# Edits to a minibinder against a bacterial DUF5615 domain-containing protein

The target is a bacterial DUF5615 domain-containing protein.

Target sequence: MPIPVKIDEDLSEEVAAIFAEAGYAVATVRSQGWSGLLDDELWTRVQAEGRWLVTADKAFGDVRQYVPGSHAGIVLIRADHESRRTYRDLARTAVQSFRLEDYPGCLIVITPRGIRVRDWC

Starting binder sequence: MSILEEEKERLKKVAEKALNALKKGKKVSEEDLREIIRALKDYIERAKKDENYDKEDIEKFEESLKFFEEEMENGDATEPQVAFQLNYILGILQ

Backbone model:
Amino acid sequence: MPIPVKIDEDLSEEVAAIFAEAGYAVATVRSQGWSGLLDDELWTRVQAEGRWLVTADKAFGDVRQYVPGSHAGIVLIRADHESRRTYRDLARTAVQSFRLEDYPGCLIVITPRGIRVRDWC
Amino acid sequence: MSILEEEKERLKKVAEKALNALKKGKKVSEEDLREIIRALKDYIERAKKDENYDKEDIEKFEESLKFFEEEMENGDATEPQVAFQLNYILGILQ
């Protein structure tokens, strides 16, 4: 079964397409009419759907609030340059380099310097 | 073919060789790391002389060079971290 993923509104449709092309079951915050939700309401809805969250919002990187192992997983994309091209390049590189199936419940932080994984162990 | 294009093809070739080793479950050898570092340095130096070259891409290559220099010295990177940097280089070079 493809890993279900929710793409946050701060990431482009191109990022959503990259994850979909990589074989994930993608839904977007924008396509579901969820634009403008506060983080805790967004989180509640994503958890109710059992999806990974893919986001550029650094608040979701707080492992004290979003505890690894308590959720399906989070991909946090952090770019030095907040350009569409940089986010696209990082997303494309990520799906070429690892699979979400290998990191259930993890926080995966992606930057130009590489990936970092926070797990529950 | 220009010198910049020759150096681009060399960088692509060494990055692809390293990525293929990882796909076969092998580590990137010290020799291959050395070749990647040399190819990156040469490419960056040449790209800096082209005033039309995207400076943001140069910065991305410089960050990758730092990664591989640290890997050569410390050897601490995981296979996904090495694969990430190789795929990042190849994606920019398109």

All structures and outcomes described here are predictions, and none rests on a binding measurement.

## Mutant 1

The edit is binder asparagine 87 to arginine. On helix 4, the asparagine lies against target Gln96 and hydrogen-bonds to Ser97. By the score, the mutant is level with the start, which remains the working design. Arginine bonds to the backbone of target Gln96 instead of Ser97, apparently an even trade.

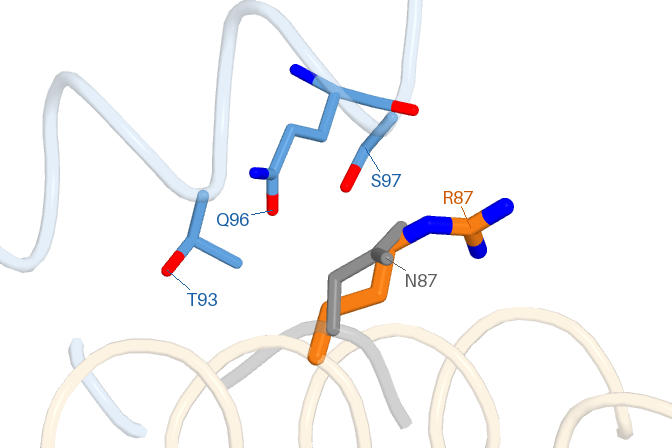
Binder asparagine 87 (gray) to arginine (orange), with target Thr93, Gln96 and Ser97 (blue). The close-ups each come from a single predicted structure, whose polar contacts are dashed; the text counts only contacts that most of the models share.

## Mutant 2

Binder lysine 60 to tyrosine is paired with proline 80 to isoleucine. The lysine, on helix 3, forms a salt bridge with target Asp89 but sits near the like-charged Arg85. The proline, on helix 4, grazes target Ser97, Tyr103 and Ile115.

The mutant is superior by the score and becomes the working design. Tyrosine hydrogen-bonds to target Thr86 and meets Pro112, while isoleucine settles against target Phe98, Tyr103 and Ile115. Better filling of that hydrophobic patch is a plausible cause, although neither edit is tested alone.

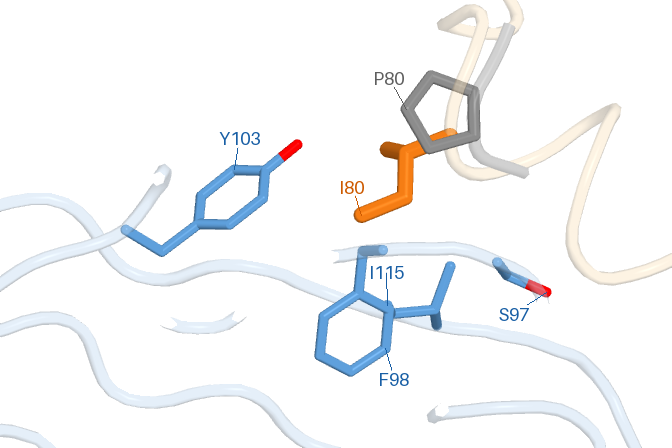
Binder proline 80 to isoleucine, with target Ser97, Phe98, Tyr103 and Ile115.

## Mutant 3

Binder isoleucine 80, which contacts target Phe98, Tyr103 and Ile115, changes to tryptophan. The result is far inferior by the score and is discarded. The binder can no longer be placed reliably on the target, suggesting that the indole ring is too bulky for this patch.

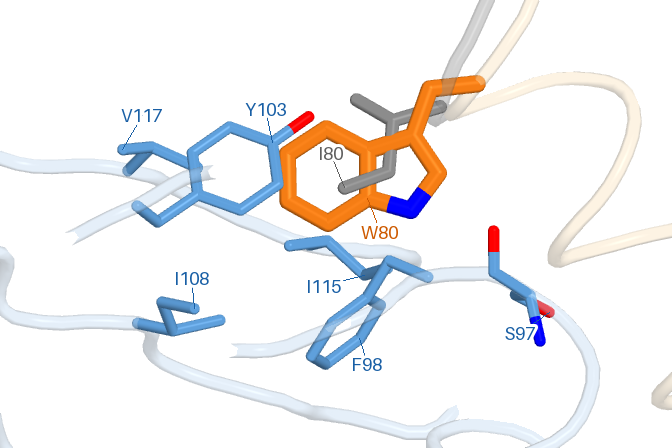
Binder isoleucine 80 to tryptophan, with target Phe98, Tyr103, Ile108, Ile115 and Val117.

## Mutant 4

The binder edits are glutamine 81 to phenylalanine and alanine 83 to glutamate, both on helix 4. The glutamine rests on target Ile115 and hydrogen-bonds to its backbone, while the alanine brushes target Ser97. Far inferior by the score, the pair is dropped. No dependable complex is predicted. A lost backbone bond or a charge crowded against the target could be responsible.

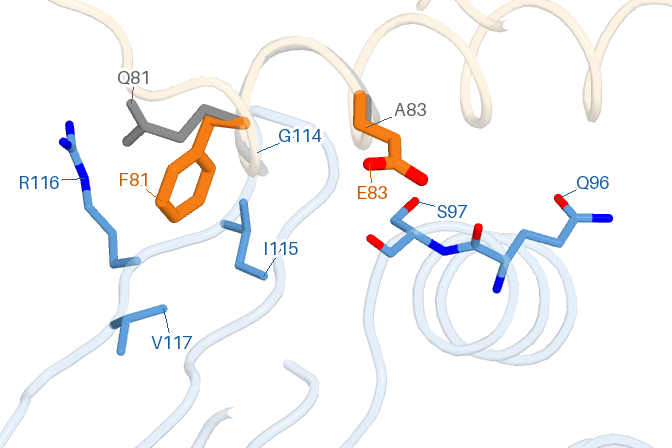
Binder glutamine 81 to phenylalanine and alanine 83 to glutamate, overlaid on the earlier pose, with target Ser97 and Ile115.

## Mutant 5

Binder glutamine 81 to glutamate accompanies tyrosine 88 to leucine. The glutamine bonds to the backbone of target Ile115, and the tyrosine, on helix 4, covers target Asp89, Leu90, Thr93 and Pro112. The score hardly moves, and the working design stays.

Glutamate touches target Ile115 without the hydrogen bond, and leucine meets target Arg85 and Thr93. Binder Asp54 and Asp57 switch their salt bridges from target Arg85 to Arg84. The rearranged contacts may offset those lost.

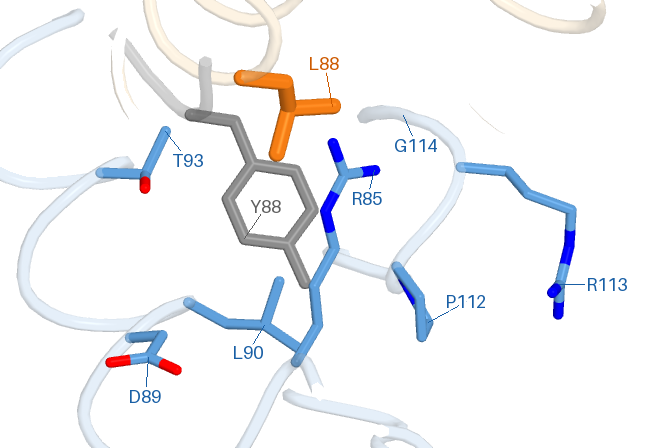
Binder tyrosine 88 to leucine, with target Arg85, Asp89, Leu90, Thr93 and Pro112.

## Mutant 6

This mutant combines binder glutamate 56 to methionine with phenylalanine 84 to asparagine. The glutamate, on helix 3, touches target His81 and hydrogen-bonds to Thr86. The phenylalanine, on helix 4, nestles among target Thr93, Ala94, Ser97, Ile110, Gly114 and Ile115.

By the score the mutant is far inferior, and it is set aside. Its placement on the target is uncertain. The likelier cause is that a small polar amide cannot replace the enclosed ring, though methionine may contribute.

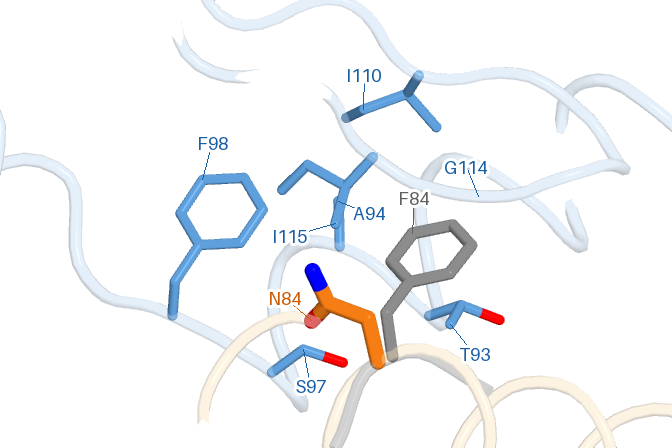
Binder phenylalanine 84 to asparagine, overlaid on the earlier pose, with target Thr93, Ala94, Ile110 and Ile115.

## Mutant 7

Binder serine 64, on helix 3 and without a lasting target contact, changes to arginine. This edit is superior by the score and is carried forward. Arginine hydrogen-bonds to the backbone of target Pro112, so its advantage probably comes from reaching a loop too distant for serine.

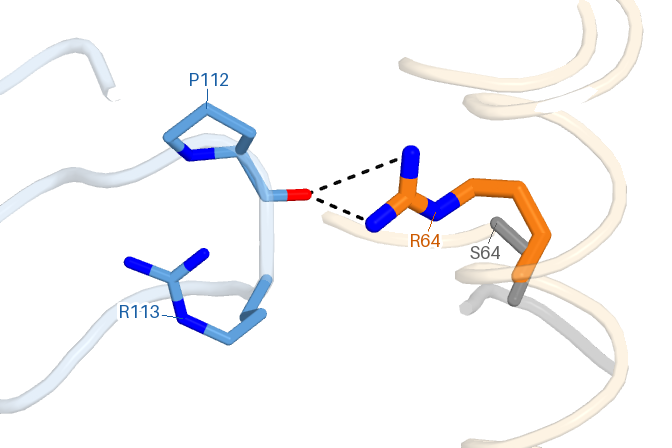
Binder serine 64 to arginine, with target Pro112 and Arg113.

## Mutant 8

The edit is binder alanine 18 to glycine, on helix 1 away from the target. The mutant is comparable by the score and is not kept. Glycine makes no stable target contact either, which likely explains the indifference.

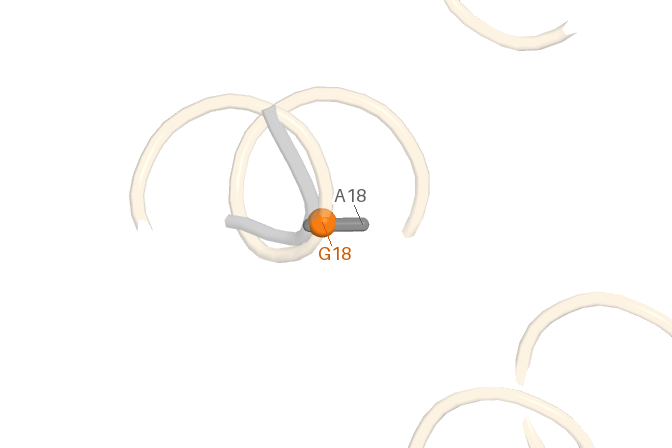
Binder alanine 18 to glycine, with no target residue near enough to draw.

## Mutant 9

Binder glutamate 56, now only skimming target Ser83 and Thr86, changes to tyrosine. The score is essentially unchanged, and glutamate stays. The ring finds no consistent partner, so little seems to be gained or lost.

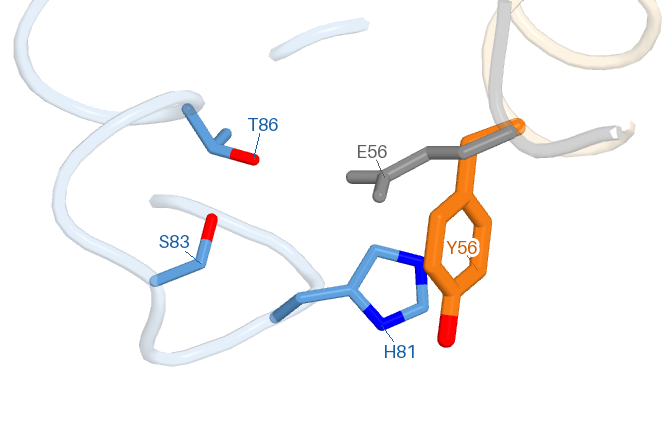
Binder glutamate 56 to tyrosine, with target His81, Ser83 and Thr86.

## Mutant 10

Binder isoleucine 80 to tryptophan recurs, now alongside Arg64. The isoleucine still lies against target Phe98, Tyr103 and Ile115. Again the mutant is far inferior by the score and is rejected. No reliable binding geometry emerges, consistent with a size limit at this site.

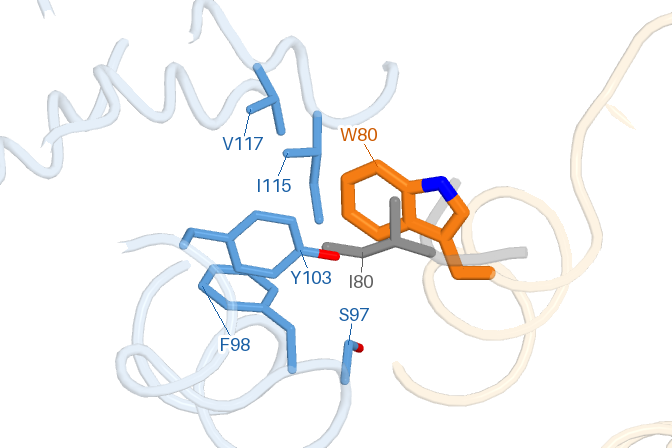
Binder isoleucine 80 to tryptophan, with target Phe98, Tyr103, Ile115 and Val117.

## Mutant 11

The binder edits are glutamine 85 to alanine and tyrosine 88 to glutamine. Gln85, on helix 4, hydrogen-bonds to the backbone of target Arg113, and the tyrosine contacts target Leu90, Thr93 and Pro112. The pair is inferior by the score and is not retained.

Alanine makes no persistent contact, while the new glutamine trades packing for a bond to the backbone of target Pro112. Since leucine is tolerated at binder position 88, lost hydrophobic surface may matter, but so may the missing Gln85 bond.

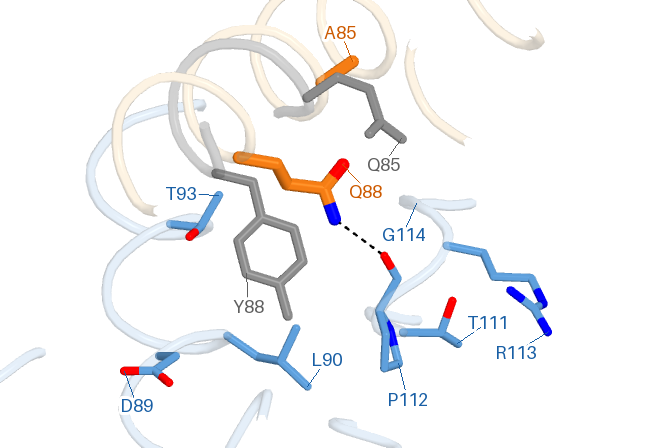
Binder tyrosine 88 to glutamine and glutamine 85 to alanine, with target Leu90, Thr93, Pro112 and Arg113.

## Mutant 12

Binder arginine 64 to glutamate comes with alanine 83 to leucine. The arginine bonds to the backbone of target Pro112, and the alanine just reaches target Ser97. The working design stands, as this mutant is inferior by the score.

Glutamate, whose carboxylate cannot donate a hydrogen bond, loses the loop contact. Leucine leans on target Ser97, while binder Ile80 leaves target Phe98 and Tyr103. Either disturbance could explain the decline.

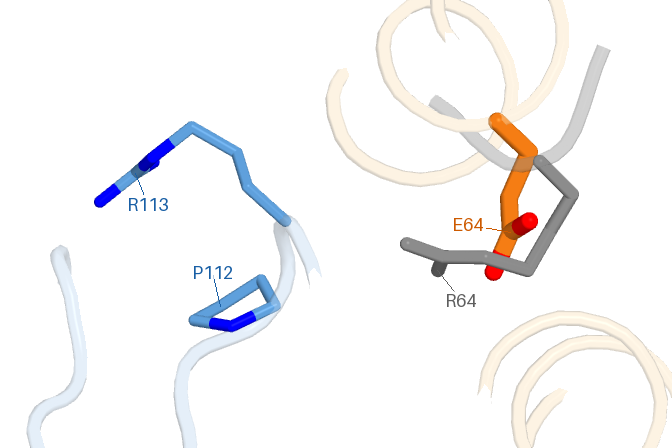
Binder arginine 64 to glutamate, with target Pro112 and Arg113.

## Mutant 13

Binder alanine 83, in marginal contact with target Ser97, changes to histidine. By the score the two are about equal, and alanine remains. Histidine lies more fully against target Ser97, suggesting that there is room here but little to gain from filling it.

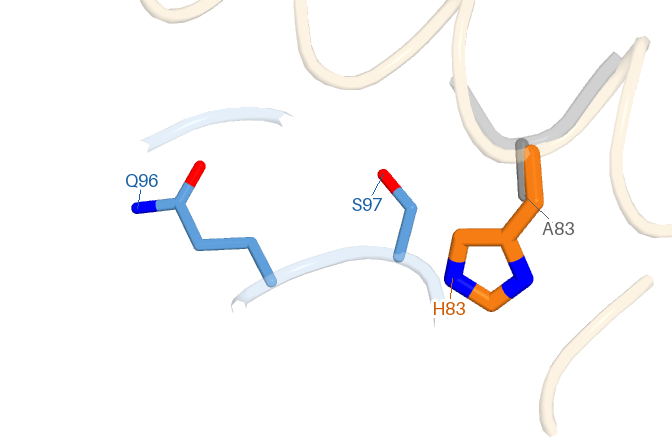
Binder alanine 83 to histidine, with target Gln96 and Ser97.

## Mutant 14

The binder edits are aspartate 54 to arginine and arginine 64 to glutamine. The aspartate, in a loop, forms a salt bridge with target Arg85, and binder Arg64 bonds to the backbone of target Pro112. Inferior by the score, the mutant is dropped.

Glutamine preserves the backbone bond, but the new arginine places positive charge against target Arg85. Repulsion is a reasonable explanation, although losing the charge at binder position 64 may also count.

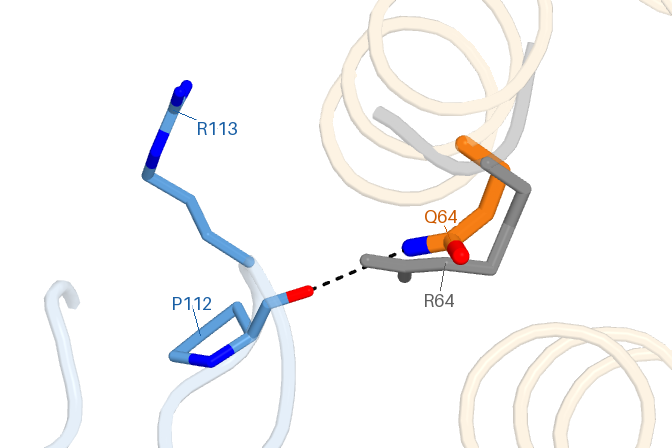
Binder arginine 64 to glutamine, with target Pro112 and Arg113.

## Mutant 15

Binder helix 3 receives two edits, glutamate 56 to lysine and glutamate 73 to lysine. The first glutamate grazes target Ser83 and Thr86, and the second has no regular target partner. The mutant is superior by the score, and both edits enter the working design.

Binder Lys56 forms a salt bridge with target Glu82, while binder Lys73 remains unengaged. The bridge is the likelier source of the gain, but an effect of overall charge cannot be excluded.

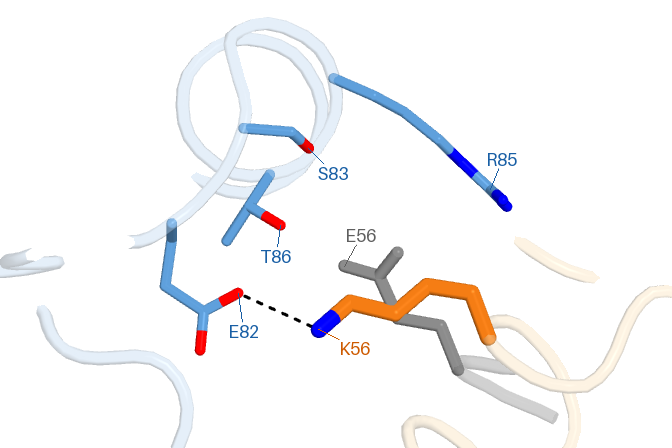
Binder glutamate 56 to lysine, with target Glu82, Ser83, Arg85 and Thr86.

## Mutant 16

Binder aspartate 57 to asparagine is paired with isoleucine 80 to lysine. The aspartate, on helix 3, forms a salt bridge with target Arg85, and the isoleucine contacts target Phe98, Tyr103, Ile115 and Val117. The combination is far inferior by the score and is discarded.

Asparagine keeps only a hydrogen bond to target Arg85. Lysine bonds to target Tyr103 and touches Ile115, but loses Phe98 and Val117. A charge in this hydrophobic patch is probably costly, and the lost salt bridge may add to the penalty.

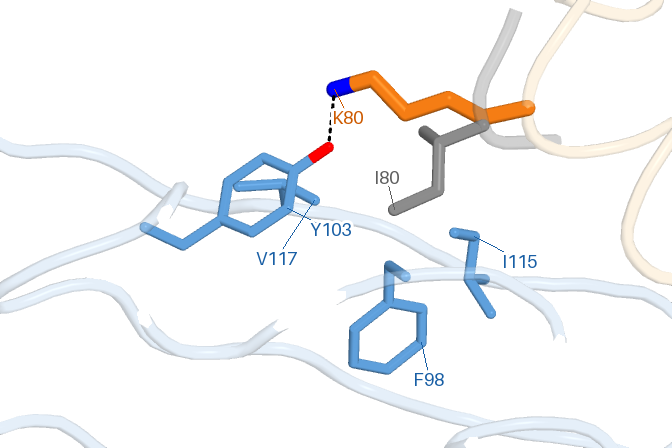
Binder isoleucine 80 to lysine, with target Phe98, Tyr103, Ile115 and Val117.

## Mutant 17

The binder edits are aspartate 54 to glycine and glutamate 63 to lysine. The aspartate pairs with target Arg85, and the glutamate, on helix 3, lightly touches target Pro112 and Arg113. The score shows no clear difference, so neither edit is kept. Glycine gives up the salt bridge, while lysine lies along target Pro112 and Arg113. The effects may cancel, or both may be small.

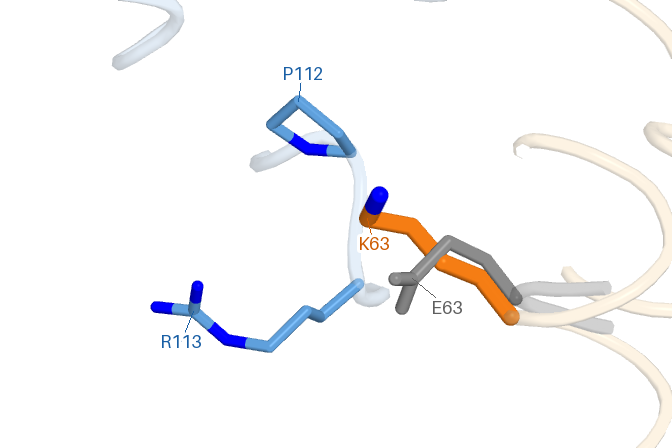
Binder glutamate 63 to lysine, with target Pro112 and Arg113.

## Mutant 18

Binder tyrosine 60, which rests on target Arg85 and hydrogen-bonds to Thr86, changes to glutamate. The mutant is on a par by the score, and tyrosine stays. Glutamate bonds to target Ser83, binder Asp54 switches to target Arg84, and binder Tyr88 leaves target Leu90 and Thr93. This part of the interface seems to accept alternative arrangements.

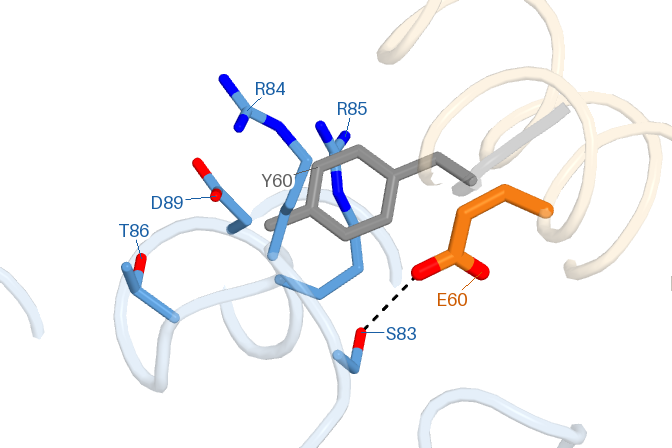
Binder tyrosine 60 to glutamate, with target Ser83, Arg84, Arg85 and Thr86.

## The final design and what the predictions favor

The best design is mutant 15, far superior to the start by the score and with a confidently predicted interface. It carries glutamate 56 to lysine, lysine 60 to tyrosine, serine 64 to arginine, glutamate 73 to lysine and proline 80 to isoleucine.

Final binder sequence: MSILEEEKERLKKVAEKALNALKKGKKVSEEDLREIIRALKDYIERAKKDENYDKKDIEYFEERLKFFEEEMKNGDATEIQVAFQLNYILGILQ

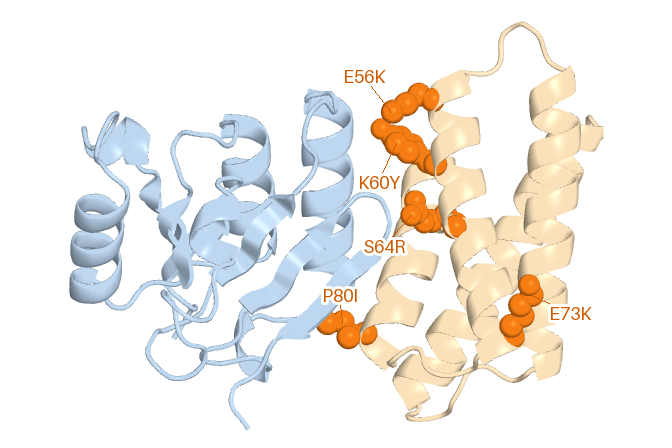
The final complex, with the target pale blue, the binder pale orange and side chains that differ from the start as orange spheres.

The predictions favor a hydrophobic center on binder helix 4. Position 80 suits a medium-sized aliphatic side chain against target Phe98, Tyr103, Ile115 and Val117. The binder's Phe84 ring, beside target Ala94, Ile110 and Ile115, and a hydrophobic residue at binder position 88 also appear useful, though both are tested only in paired edits. Binder Gln81 and Gln85 add hydrogen bonds to the target backbone.

Around binder helix 3, the predictions favor matched polar contacts: a long hydrogen-bond donor at position 64 for target Pro112, and probably lysine at 56 for target Glu82 and an acidic residue facing target Arg85. Binder positions 60, 83 and 87 each tolerate a single replacement without benefit.

The predictions most clearly disfavor tryptophan at binder position 80. Paired edits also argue against lysine there, a small polar residue at 84, arginine at 54, glutamate at 64, phenylalanine at 81 with glutamate at 83, and alanine at 85 with glutamine at 88.